# Substitutions in a minibinder against a DUF4402 domain

The binder covered a largely hydrophobic surface of a bacterial DUF4402 domain-containing protein, lying along a strand at the target's C-terminus and reaching across to a second stretch of strand and loop. Nothing was tested at the bench: all structures and effects on binding were model predictions.

Target sequence: MRTKMKATLKTTAILAMSLILTSNIFAQSSANASATVTANLKKGLSMSAIDPSIDFGEIILTAGSAQTNSVATNVGAKFEVIGHPGKAVNVSFANAALDNNAWVLANGGSTGSLTFVPSVEQTGGNSSYAGASAVTSGNSINLVNNSGDGYLYLWVGGSIAIASNQAHGDYSGTFSVTVAY

Starting binder, 64 residues: NESVTITFEFVYRLSSDGTLRPLRRQRVTIERNDDDDGSSSTTTITIYRDEDGDEEVVEVEEEE

Predicted structure:
Amino acid sequence: MRTKMKATLKTTAILAMSLILTSNIFAQSSANASATVTANLKKGLSMSAIDPSIDFGEIILTAGSAQTNSVATNVGAKFEVIGHPGKAVNVSFANAALDNNAWVLANGGSTGSLTFVPSVEQTGGNSSYAGASAVTSGNSINLVNNSGDGYLYLWVGGSIAIASNQAHGDYSGTFSVTVAY
Amino acid sequence: NESVTITFEFVYRLSSDGTLRPLRRQRVTIERNDDDDGSSSTTTITIYRDEDGDEEVVEVEEEE
């Protein structure tokens, strides 16, 4: 009995495909109307990376000297935020600690810490670095209308202070930026 | 509540010769959460840097 039902279902699927073809005019109209309603009802918040890298490159330390190395925001990471036009978003971030603790556990040596101090700027709906303004963590920023979508461009750089006697090894940590309605 | 979070994974090596450099692999994760639909998505961008200084971006996108 179940085998006959499976065979019947396969035959039904073939007939359904034929019916879909004969209703193309009807389905086309429905699809267009449905797509329009979906586009108007939901402007979900999204972000994409235009340039995901905050690249300090290779830093050659001067023996016995502390130094601070920076990535300017205009050459740091760049992100495009898309959402509801004119709606405010909150942008939040904090310093990030990097440590060599895992490396020292595996290889010996002395533990150390580095602090990444973020620098965040925004250019509103402008995808070019022009008229950039600083973002303080917790700021509320309105998305800029462009053709029915709200835009915000974020530029992310920062600095790392390196001690004169910084411990050797592999330093790791995470830094986060959150954008929320 | 709807939010998007970018997470940068920093991995640097400080060598005994006094050189601080990024390791070959860096990762940036973009996570979107939408409580209205119960949907979420994650995009992972991995950046490779070899000894010659060449960079290669590898993007892995995951969606639920």
């Amino acid at each position: 009995m179940r085998t006959k039902m499976k065979a019947t279902l396969k035959t039904t699927a073939i007939l359904a495909m034929s019916l879909i073809l004969t209703s193309n005019i009807f389905a086309q109209s429905s699809a267009n109307a449905s797509a329009t309603v979906t586009a108007n009802l939901k402007k979900g918040l999204s972000m994409s990376a235009i340039d995901p890298s905050i690249d300090f490159g290779e830093i050659i330390l001067t023996a016995g000297s502390a130094q601070t190395n920076s990535v300017a925001t205009n050459v740091g990471a760049k992100f495009e935020v898309i959402g509801h036009p004119g709606k405010a978003v909150n942008v939040s971030f904090a310093n990030a600690a990097l440590d060599n603790n895992a490396w020292v556990l595996a290889n010996g040596g002395s533990t150390g810490s580095l602090t990444f101090v973020p620098s965040v700027e925004q250019t509103g709906g402008n995808s070019s670095y022009a008229g950039a303004s600083a973002v303080t963590s917790g700021n509320s920023i309105n998305l800029v209308n462009n053709s029915g979508d709200g835009y915000l461009y974020l530029w992310v750089g920062g600095s790392i202070a390196i001690a004169s006697n910084q411990a050797h090894g592999d330093y790791s940590g995470t830094f986060s930026v959150t954008v929320a309605y | 509540n709807e939010s998007v979070t970018i997470t940068f994974e920093f991995v640097y090596r400080l060598s005994s010769d006094g050189t601080l450099r990024p390791l070959r692999r860096q990762r940036v994760t973009i996570e979107r959460n939408d409580d209205d639909d119960g949907s979420s998505s994650t995009t992972t961008i991995t950046i490779y840097r070899d000894e010659d200084g060449d960079e290669e971006v590898v993007e892995v996108e995951e969606e639920e």

The binder's first strand paired with the target backbone from Gly169 to Tyr181, setting binder Val4, Ile6, Phe8 and Phe10 against target residues including Leu45, Met47, Ile54, Phe79 and Phe175. Its second strand paired with target Ile59 and Leu61. Each step made substitutions in the incumbent, the best binder so far.

## Step 1: E9Y and D37Q

Against the target, this variant was predicted to perform on par with the incumbent, which stayed. Binder Glu9 had only grazed target Gly173 and Thr174, whereas tyrosine rested against Thr174. Binder position 37 made no lasting contact in either form. The added aromatic contact brought no evident gain.

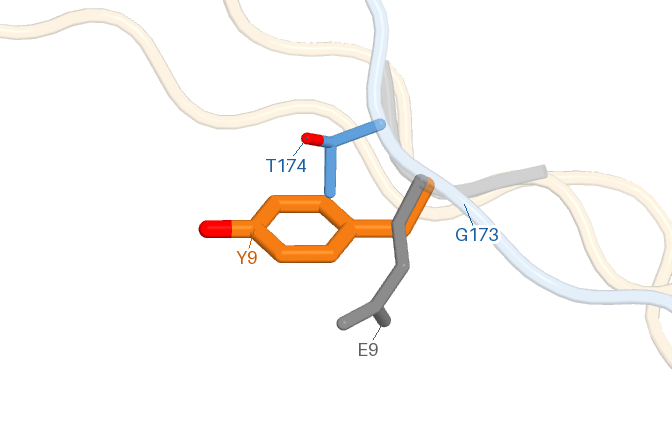
E9Y beside target Gly173 and Thr174, with the old side chain gray, the new one orange and target residues blue. Here and below, any dashes link polar atoms that lie close in one sampled model; the discussion ignores those that don't recur across predictions.

## Step 2: I30M and D37H

These substitutions were expected to weaken binding and were dropped. Binder Ile30 had covered target Ser48, Ala49 and Phe79; methionine reached Met47 and Ser48 instead, while His37 stayed clear of the target. Branched isoleucine may have fitted this patch better than flexible methionine.

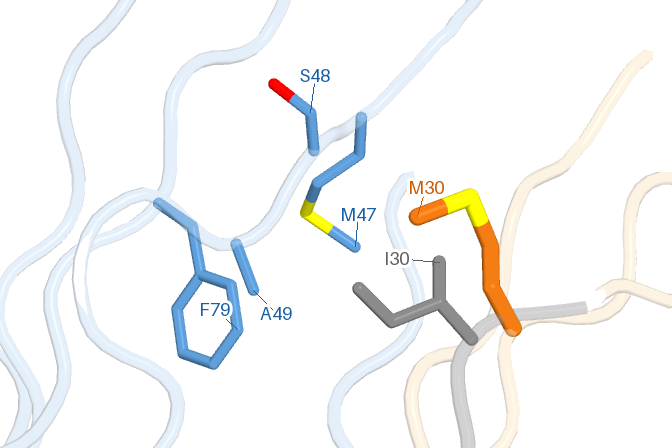
I30M with target Met47, Ser48, Ala49 and Phe79.

## Step 3: I6V and S16E

The computed affinity came out ahead, and this variant became the incumbent. Binder Val6 kept isoleucine's contacts with target Met47 and Phe79 and added packing against Val177, its backbone partner. Binder Glu16 lay against target His168, which serine had only brushed. A snugger strand or the fuller loop contact could have been responsible.

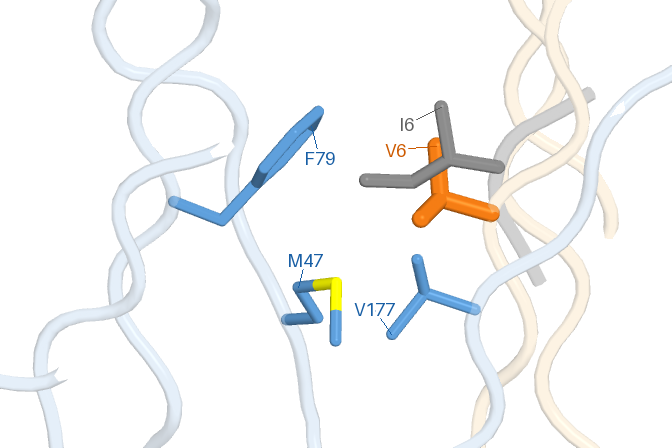
I6V with target Met47, Phe79 and Val177.

## Step 4: V6Y and E55T

This variant was predicted to perform far worse than the incumbent and was discarded. Binder Tyr6 gained hydrogen bonds to the backbone of target Val37, Met47 and Ala49, and binder Thr55 touched target Ala33. However, the pose shifted, and binder Phe8 lost its packing with target Ile54, Ala77 and Phe175. The ring was probably too large for valine's place.

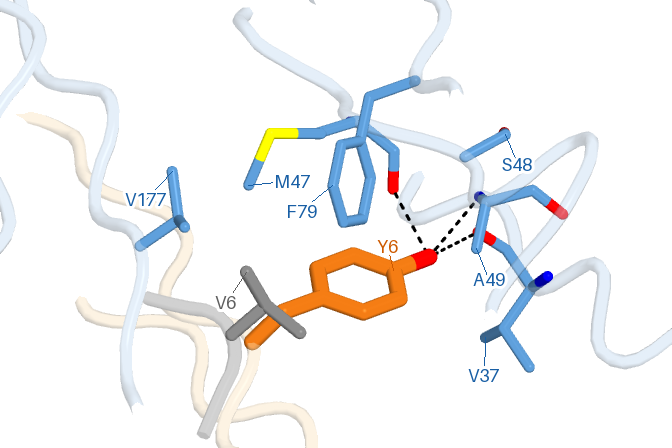
V6Y with target Val37, Met47, Ser48, Ala49, Phe79 and Val177.

## Step 5: S39E, E55I and E62T

Together these were expected to improve binding, and all were carried forward. Binder positions 39 and 62 had no stable target contact before or after, and Ile55 merely skimmed target Met17. Elsewhere, binder Arg21 gained a salt bridge to target Glu58. The substituted residues' own contacts did not explain the gain.

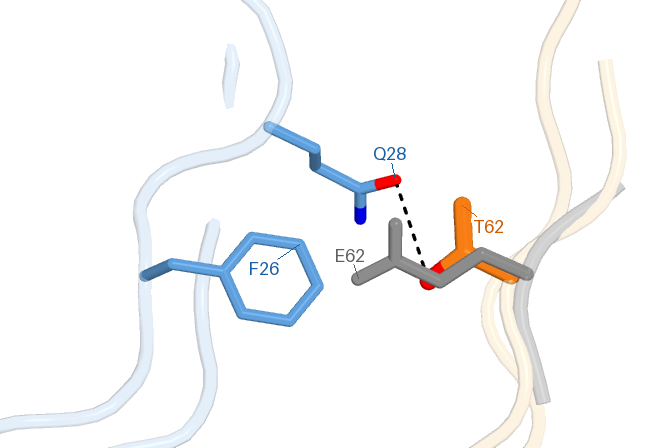
E62T near target Phe26 and Gln28, with the old binder laid onto the new pose.

## Step 6: F8Y and R32F

The modelled affinity fell behind the incumbent's, so neither was kept. Binder Tyr8 hydrogen-bonded to the backbone of target Pro52 but lost phenylalanine's contact with Ala77, and the pose moved. Binder Phe32 leaned on target Lys43, giving up arginine's hydrogen bond to the Leu45 backbone. Either change could have been costly.

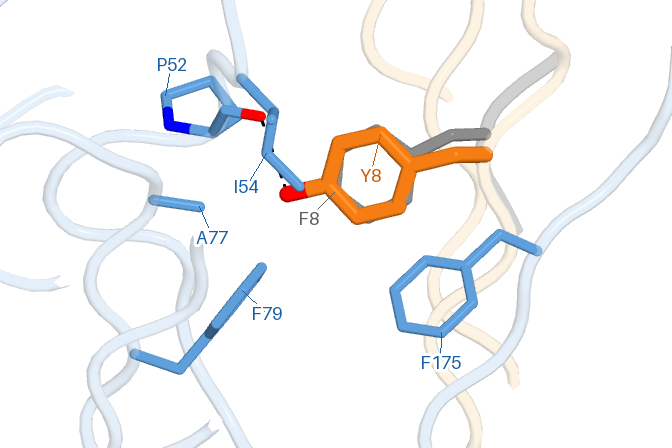
F8Y with target Pro52, Ile54, Ala77, Phe79 and Phe175.

## Step 7: V4I and F8Y

This pair was predicted to perform worse than the incumbent and was set aside. Binder Ile4 touched target Leu45, Ser46 and Met47, as valine had. Binder Tyr8 again traded target Ala77 for Pro52, and the salt bridge from binder Arg21 disappeared. Accommodating a hydroxyl in this hydrophobic pocket was the likelier problem.

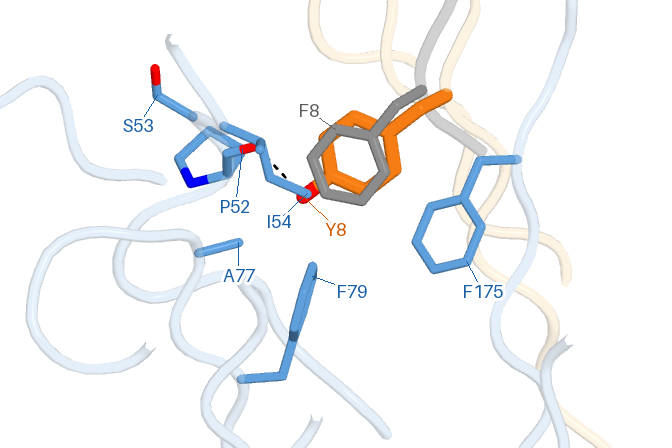
F8Y with target Pro52, Ser53, Ile54, Ala77, Phe79 and Phe175.

## Step 8: T7L, E9H and V58M

These were expected to leave binding about as it was, and the incumbent stood. Binder Leu7 stayed against target Thr174 but lacked threonine's hydrogen bond to Ser176. Binder His9 formed one to Thr174, and binder Met58 newly reached target Pro52. The changes may have offset one another, or each mattered little.

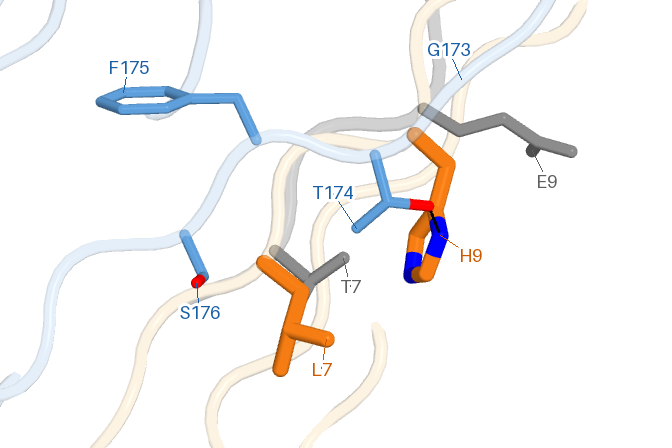
T7L and E9H with target Gly173, Thr174, Phe175 and Ser176.

## Step 9: R32D and E51A

The predicted affinity came out far behind, and the variant was dropped. Binder Asp32 lost arginine's hydrogen bond to the backbone of target Leu45, and binder Glu2 no longer packed against that leucine. Binder position 51 remained out of contact. Like phenylalanine, aspartate cannot donate a side-chain hydrogen bond, which may have loosened this end of the interface.

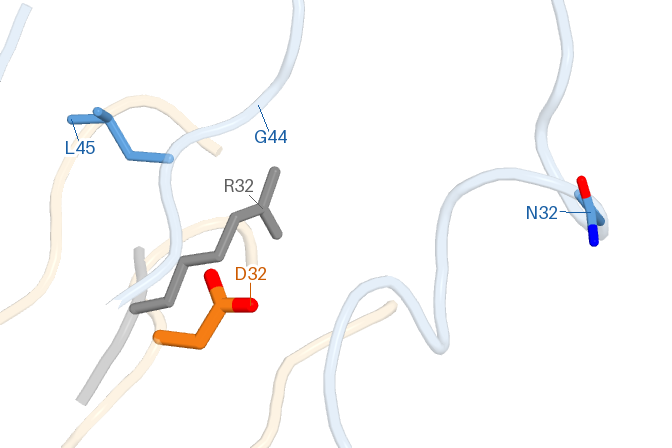
R32D with target Asn32, Gly44 and Leu45.

## Step 10: F10Y, I47P and G53M

This variant was predicted to perform far worse and was not kept. Binder Phe10 had nestled among target Ile54, Leu98, Phe116 and Phe175; in the shifted pose, tyrosine retained only Leu98 of these. Binder Pro47 lost isoleucine's contact with target Pro52, and binder Met53 made no steady contact. Both a hydroxyl in the pocket and a proline, which disrupts strand hydrogen bonding, were plausible causes.

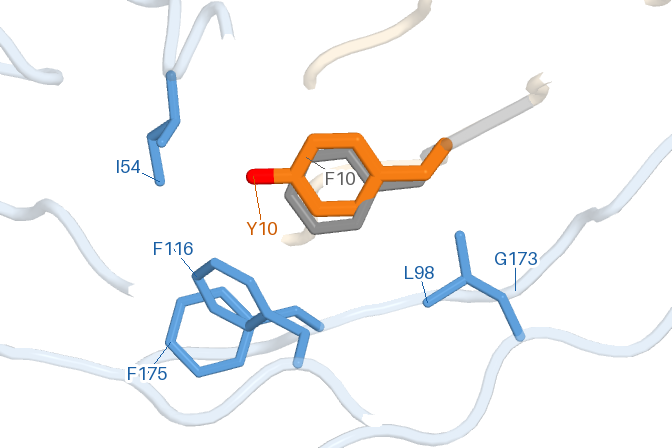
F10Y with target Ile54, Leu98, Phe116, Gly173 and Phe175.

## Step 11: V4I and T19I

These were expected to strengthen binding and gave a new incumbent. Neither changed partners: binder Ile4 lay against target Leu45, Ser46 and Met47, and binder Ile19 against target Glu58. The pose adjusted, bringing binder Phe10, Pro22 and Leu23 onto target Phe56, Glu58 and Asp170, respectively, although binder Arg49 lost its salt bridge to target Asp55. The larger side chains may have seated the strands better. The result also suggested that F8Y had been the liability in step 7.

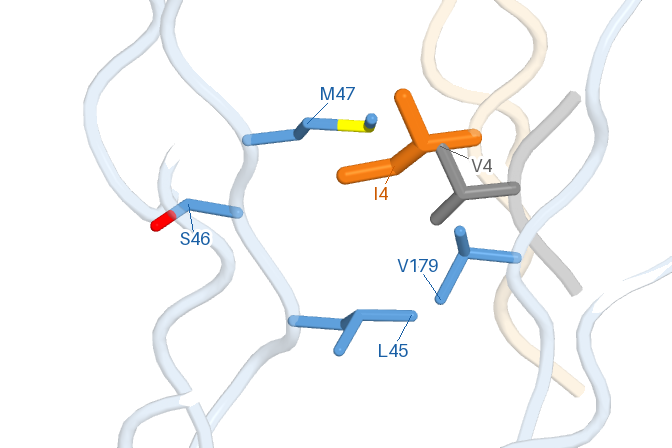
V4I with target Leu45, Ser46, Met47 and Val179.

## Step 12: F8H, R13Q and I47R

The computed affinity landed far behind the incumbent's, and all were discarded. Binder His8 bonded to the backbone of target Pro52 but lost packing with Ala77 and Phe175. Binder Gln13 reduced the salt bridge with target Asp170 to a hydrogen bond. Binder Arg47 gained a salt bridge to target Asp51 and a hydrogen bond to Ser53. In the altered pose, these polar gains apparently could not make up for the losses.

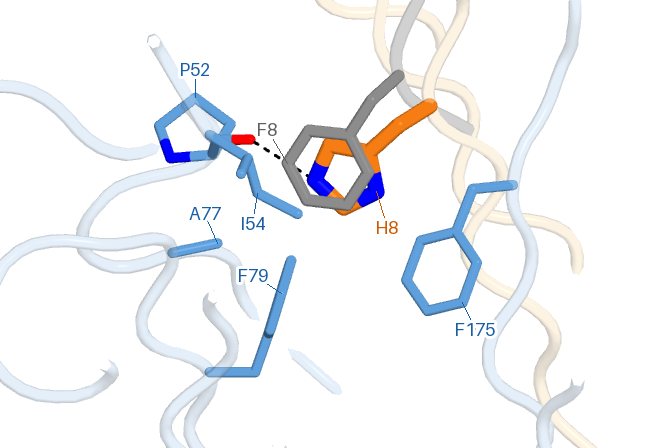
F8H with target Pro52, Ile54, Ala77, Phe79 and Phe175.

## Step 13: E2Q and V60E

This variant was predicted to perform worse, leaving the incumbent in place. Binder Gln2 kept glutamate's hydrogen bonds to target Leu45 and Tyr181 but no longer touched Gly44. Binder position 60 had no lasting contact either way. The pose shifted, separating binder Phe10 from target Phe56, for reasons the local contacts left unclear.

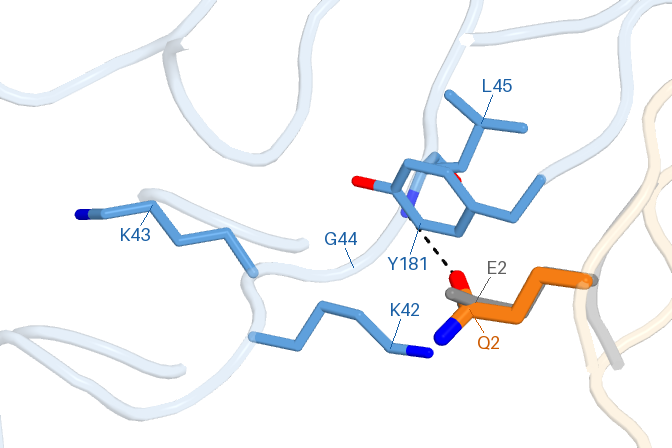
E2Q with target Lys42, Lys43, Gly44, Leu45 and Tyr181.

## Step 14: F8Y and E9N

These were expected to weaken binding greatly and were dropped. Binder Asn9, like glutamate, hardly met target Gly173 and Thr174. Binder Tyr8 once more gained target Pro52 and lost Ala77, and the displaced pose took binder Phe10 off target Phe56. The repeated pattern pointed to the hydroxyl, though F8Y was never tried alone.

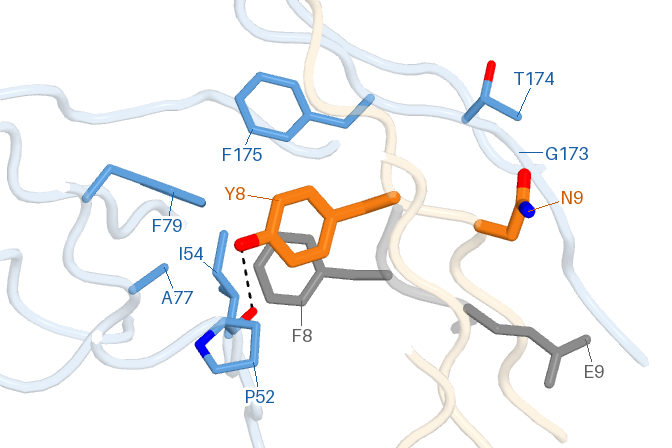
F8Y and E9N with target Pro52, Ile54, Ala77, Phe79, Gly173, Thr174 and Phe175.

## Step 15: R21K, E51D and V60E

The modelled affinity trailed the incumbent's, so none was retained. Binder Lys21 still touched target Glu58 but lacked arginine's salt bridge, despite carrying the same charge. Binder positions 51 and 60 stayed off the target, and the pose moved. The missing bridge may have contributed, but V60E was also a suspect.

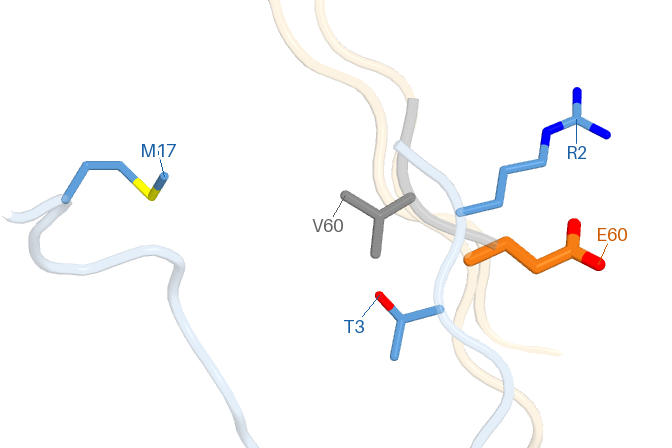
V60E with target Arg2, Thr3 and Met17.

## Step 16: I4V, E16S and I55G

This variant was predicted to perform worse and was set aside. Binder Val4 kept isoleucine's partners, but binder Ser16 drew back from target His168. In the incumbent, binder Ile55 had come to rest on target Ala49, Ile50 and Pro52; glycine gave up that patch, and the pose shifted. Lost packing was a likely cause, though no single position could be blamed.

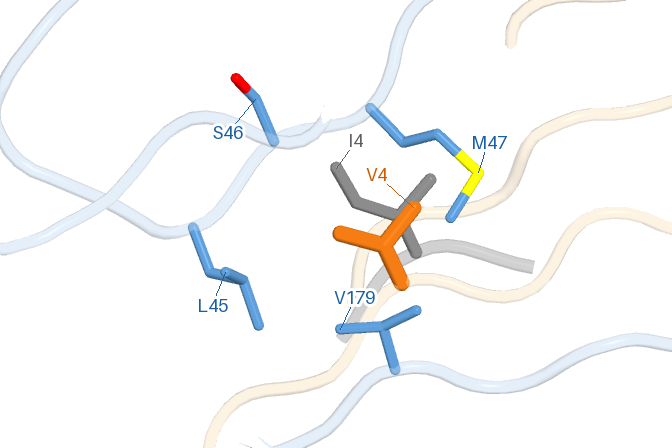
I4V with target Leu45, Ser46, Met47 and Val179.

## Step 17: S3T and V60E

The pair was expected to reduce binding and was not carried forward. Binder Thr3 touched target Ala180 just as serine had, and binder Glu60 again had no stable contact. Binder Ile55 slipped off target Ile50. Valine favors strands more than glutamate does, so V60E may have acted through the binder's own fold.

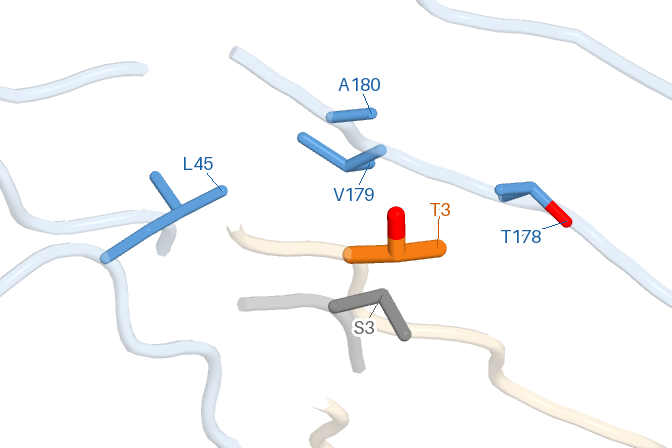
S3T with target Leu45, Thr178, Val179 and Ala180.

## Step 18: Y12F and R21I

The predicted affinity came out far behind, and the incumbent held. Binder Phe12 kept the backbone pairing with target Tyr171 and gained packing against Phe56, Leu98 and Ile160, while binder Phe10 lost Phe56. Binder Ile21 touched target Glu58 but could not form a salt bridge. As with lysine, that loss may have mattered, although Y12F could have shared the cost.

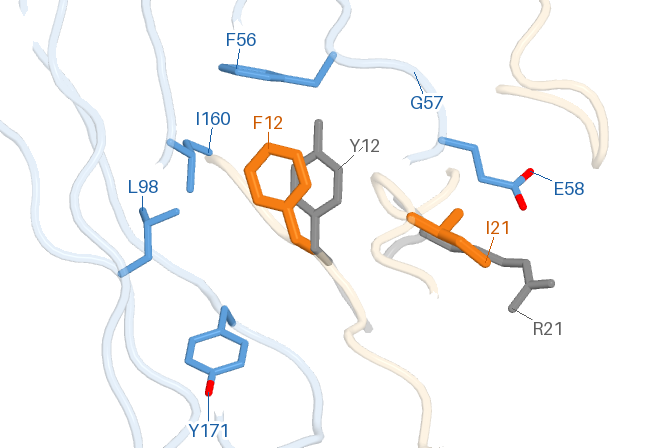
Y12F and R21I with target Phe56, Gly57, Glu58, Leu98, Ile160 and Tyr171.

## The final design

The best design was the one from step 11, carrying V4I, I6V, S16E, T19I, S39E, E55I and E62T. It was predicted to bind far better than the starting binder, with a confidently modelled interface.

Final sequence: NESITVTFEFVYRLSEDGILRPLRRQRVTIERNDDDDGESSTTTITIYRDEDGDIEVVEVETEE

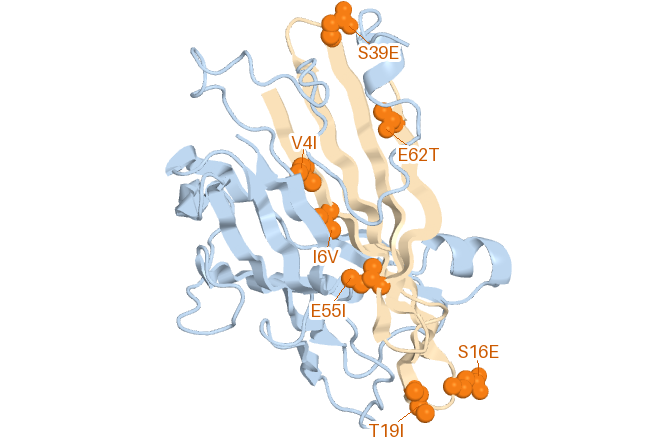
The final complex, with the target pale blue, the binder pale orange and side chains that differ from the start as orange spheres.

## What this target wants from a binder

The predictions favored a strand paired along target Gly169 to Tyr181, presenting hydrophobic side chains of well-matched size. These were isoleucine at binder position 4, valine at 6, and phenylalanine at 8 and 10, the rings filling the pocket around target Ile54 and Phe175.

Around that core, they favored binder Arg21 bridging to target Glu58, Arg13 to target Asp170, and Arg32 bonding to the target Leu45 backbone. Binder Glu16 by target His168, Ile19 by target Glu58 and Ile55 over target Ala49, Ile50 and Pro52 accompanied predicted gains. Binder positions 7 and 9 appeared more tolerant.

The predictions argued against a bulky ring at binder position 6, polar rings at 8 or 10, replacing Arg21 or Arg32, proline at 47 and glutamate at 60. Because substitutions always came in groups, these preferences remained inferences. New hydrogen bonds did not rescue the predicted binding of variants that gave up packing in the hydrophobic core.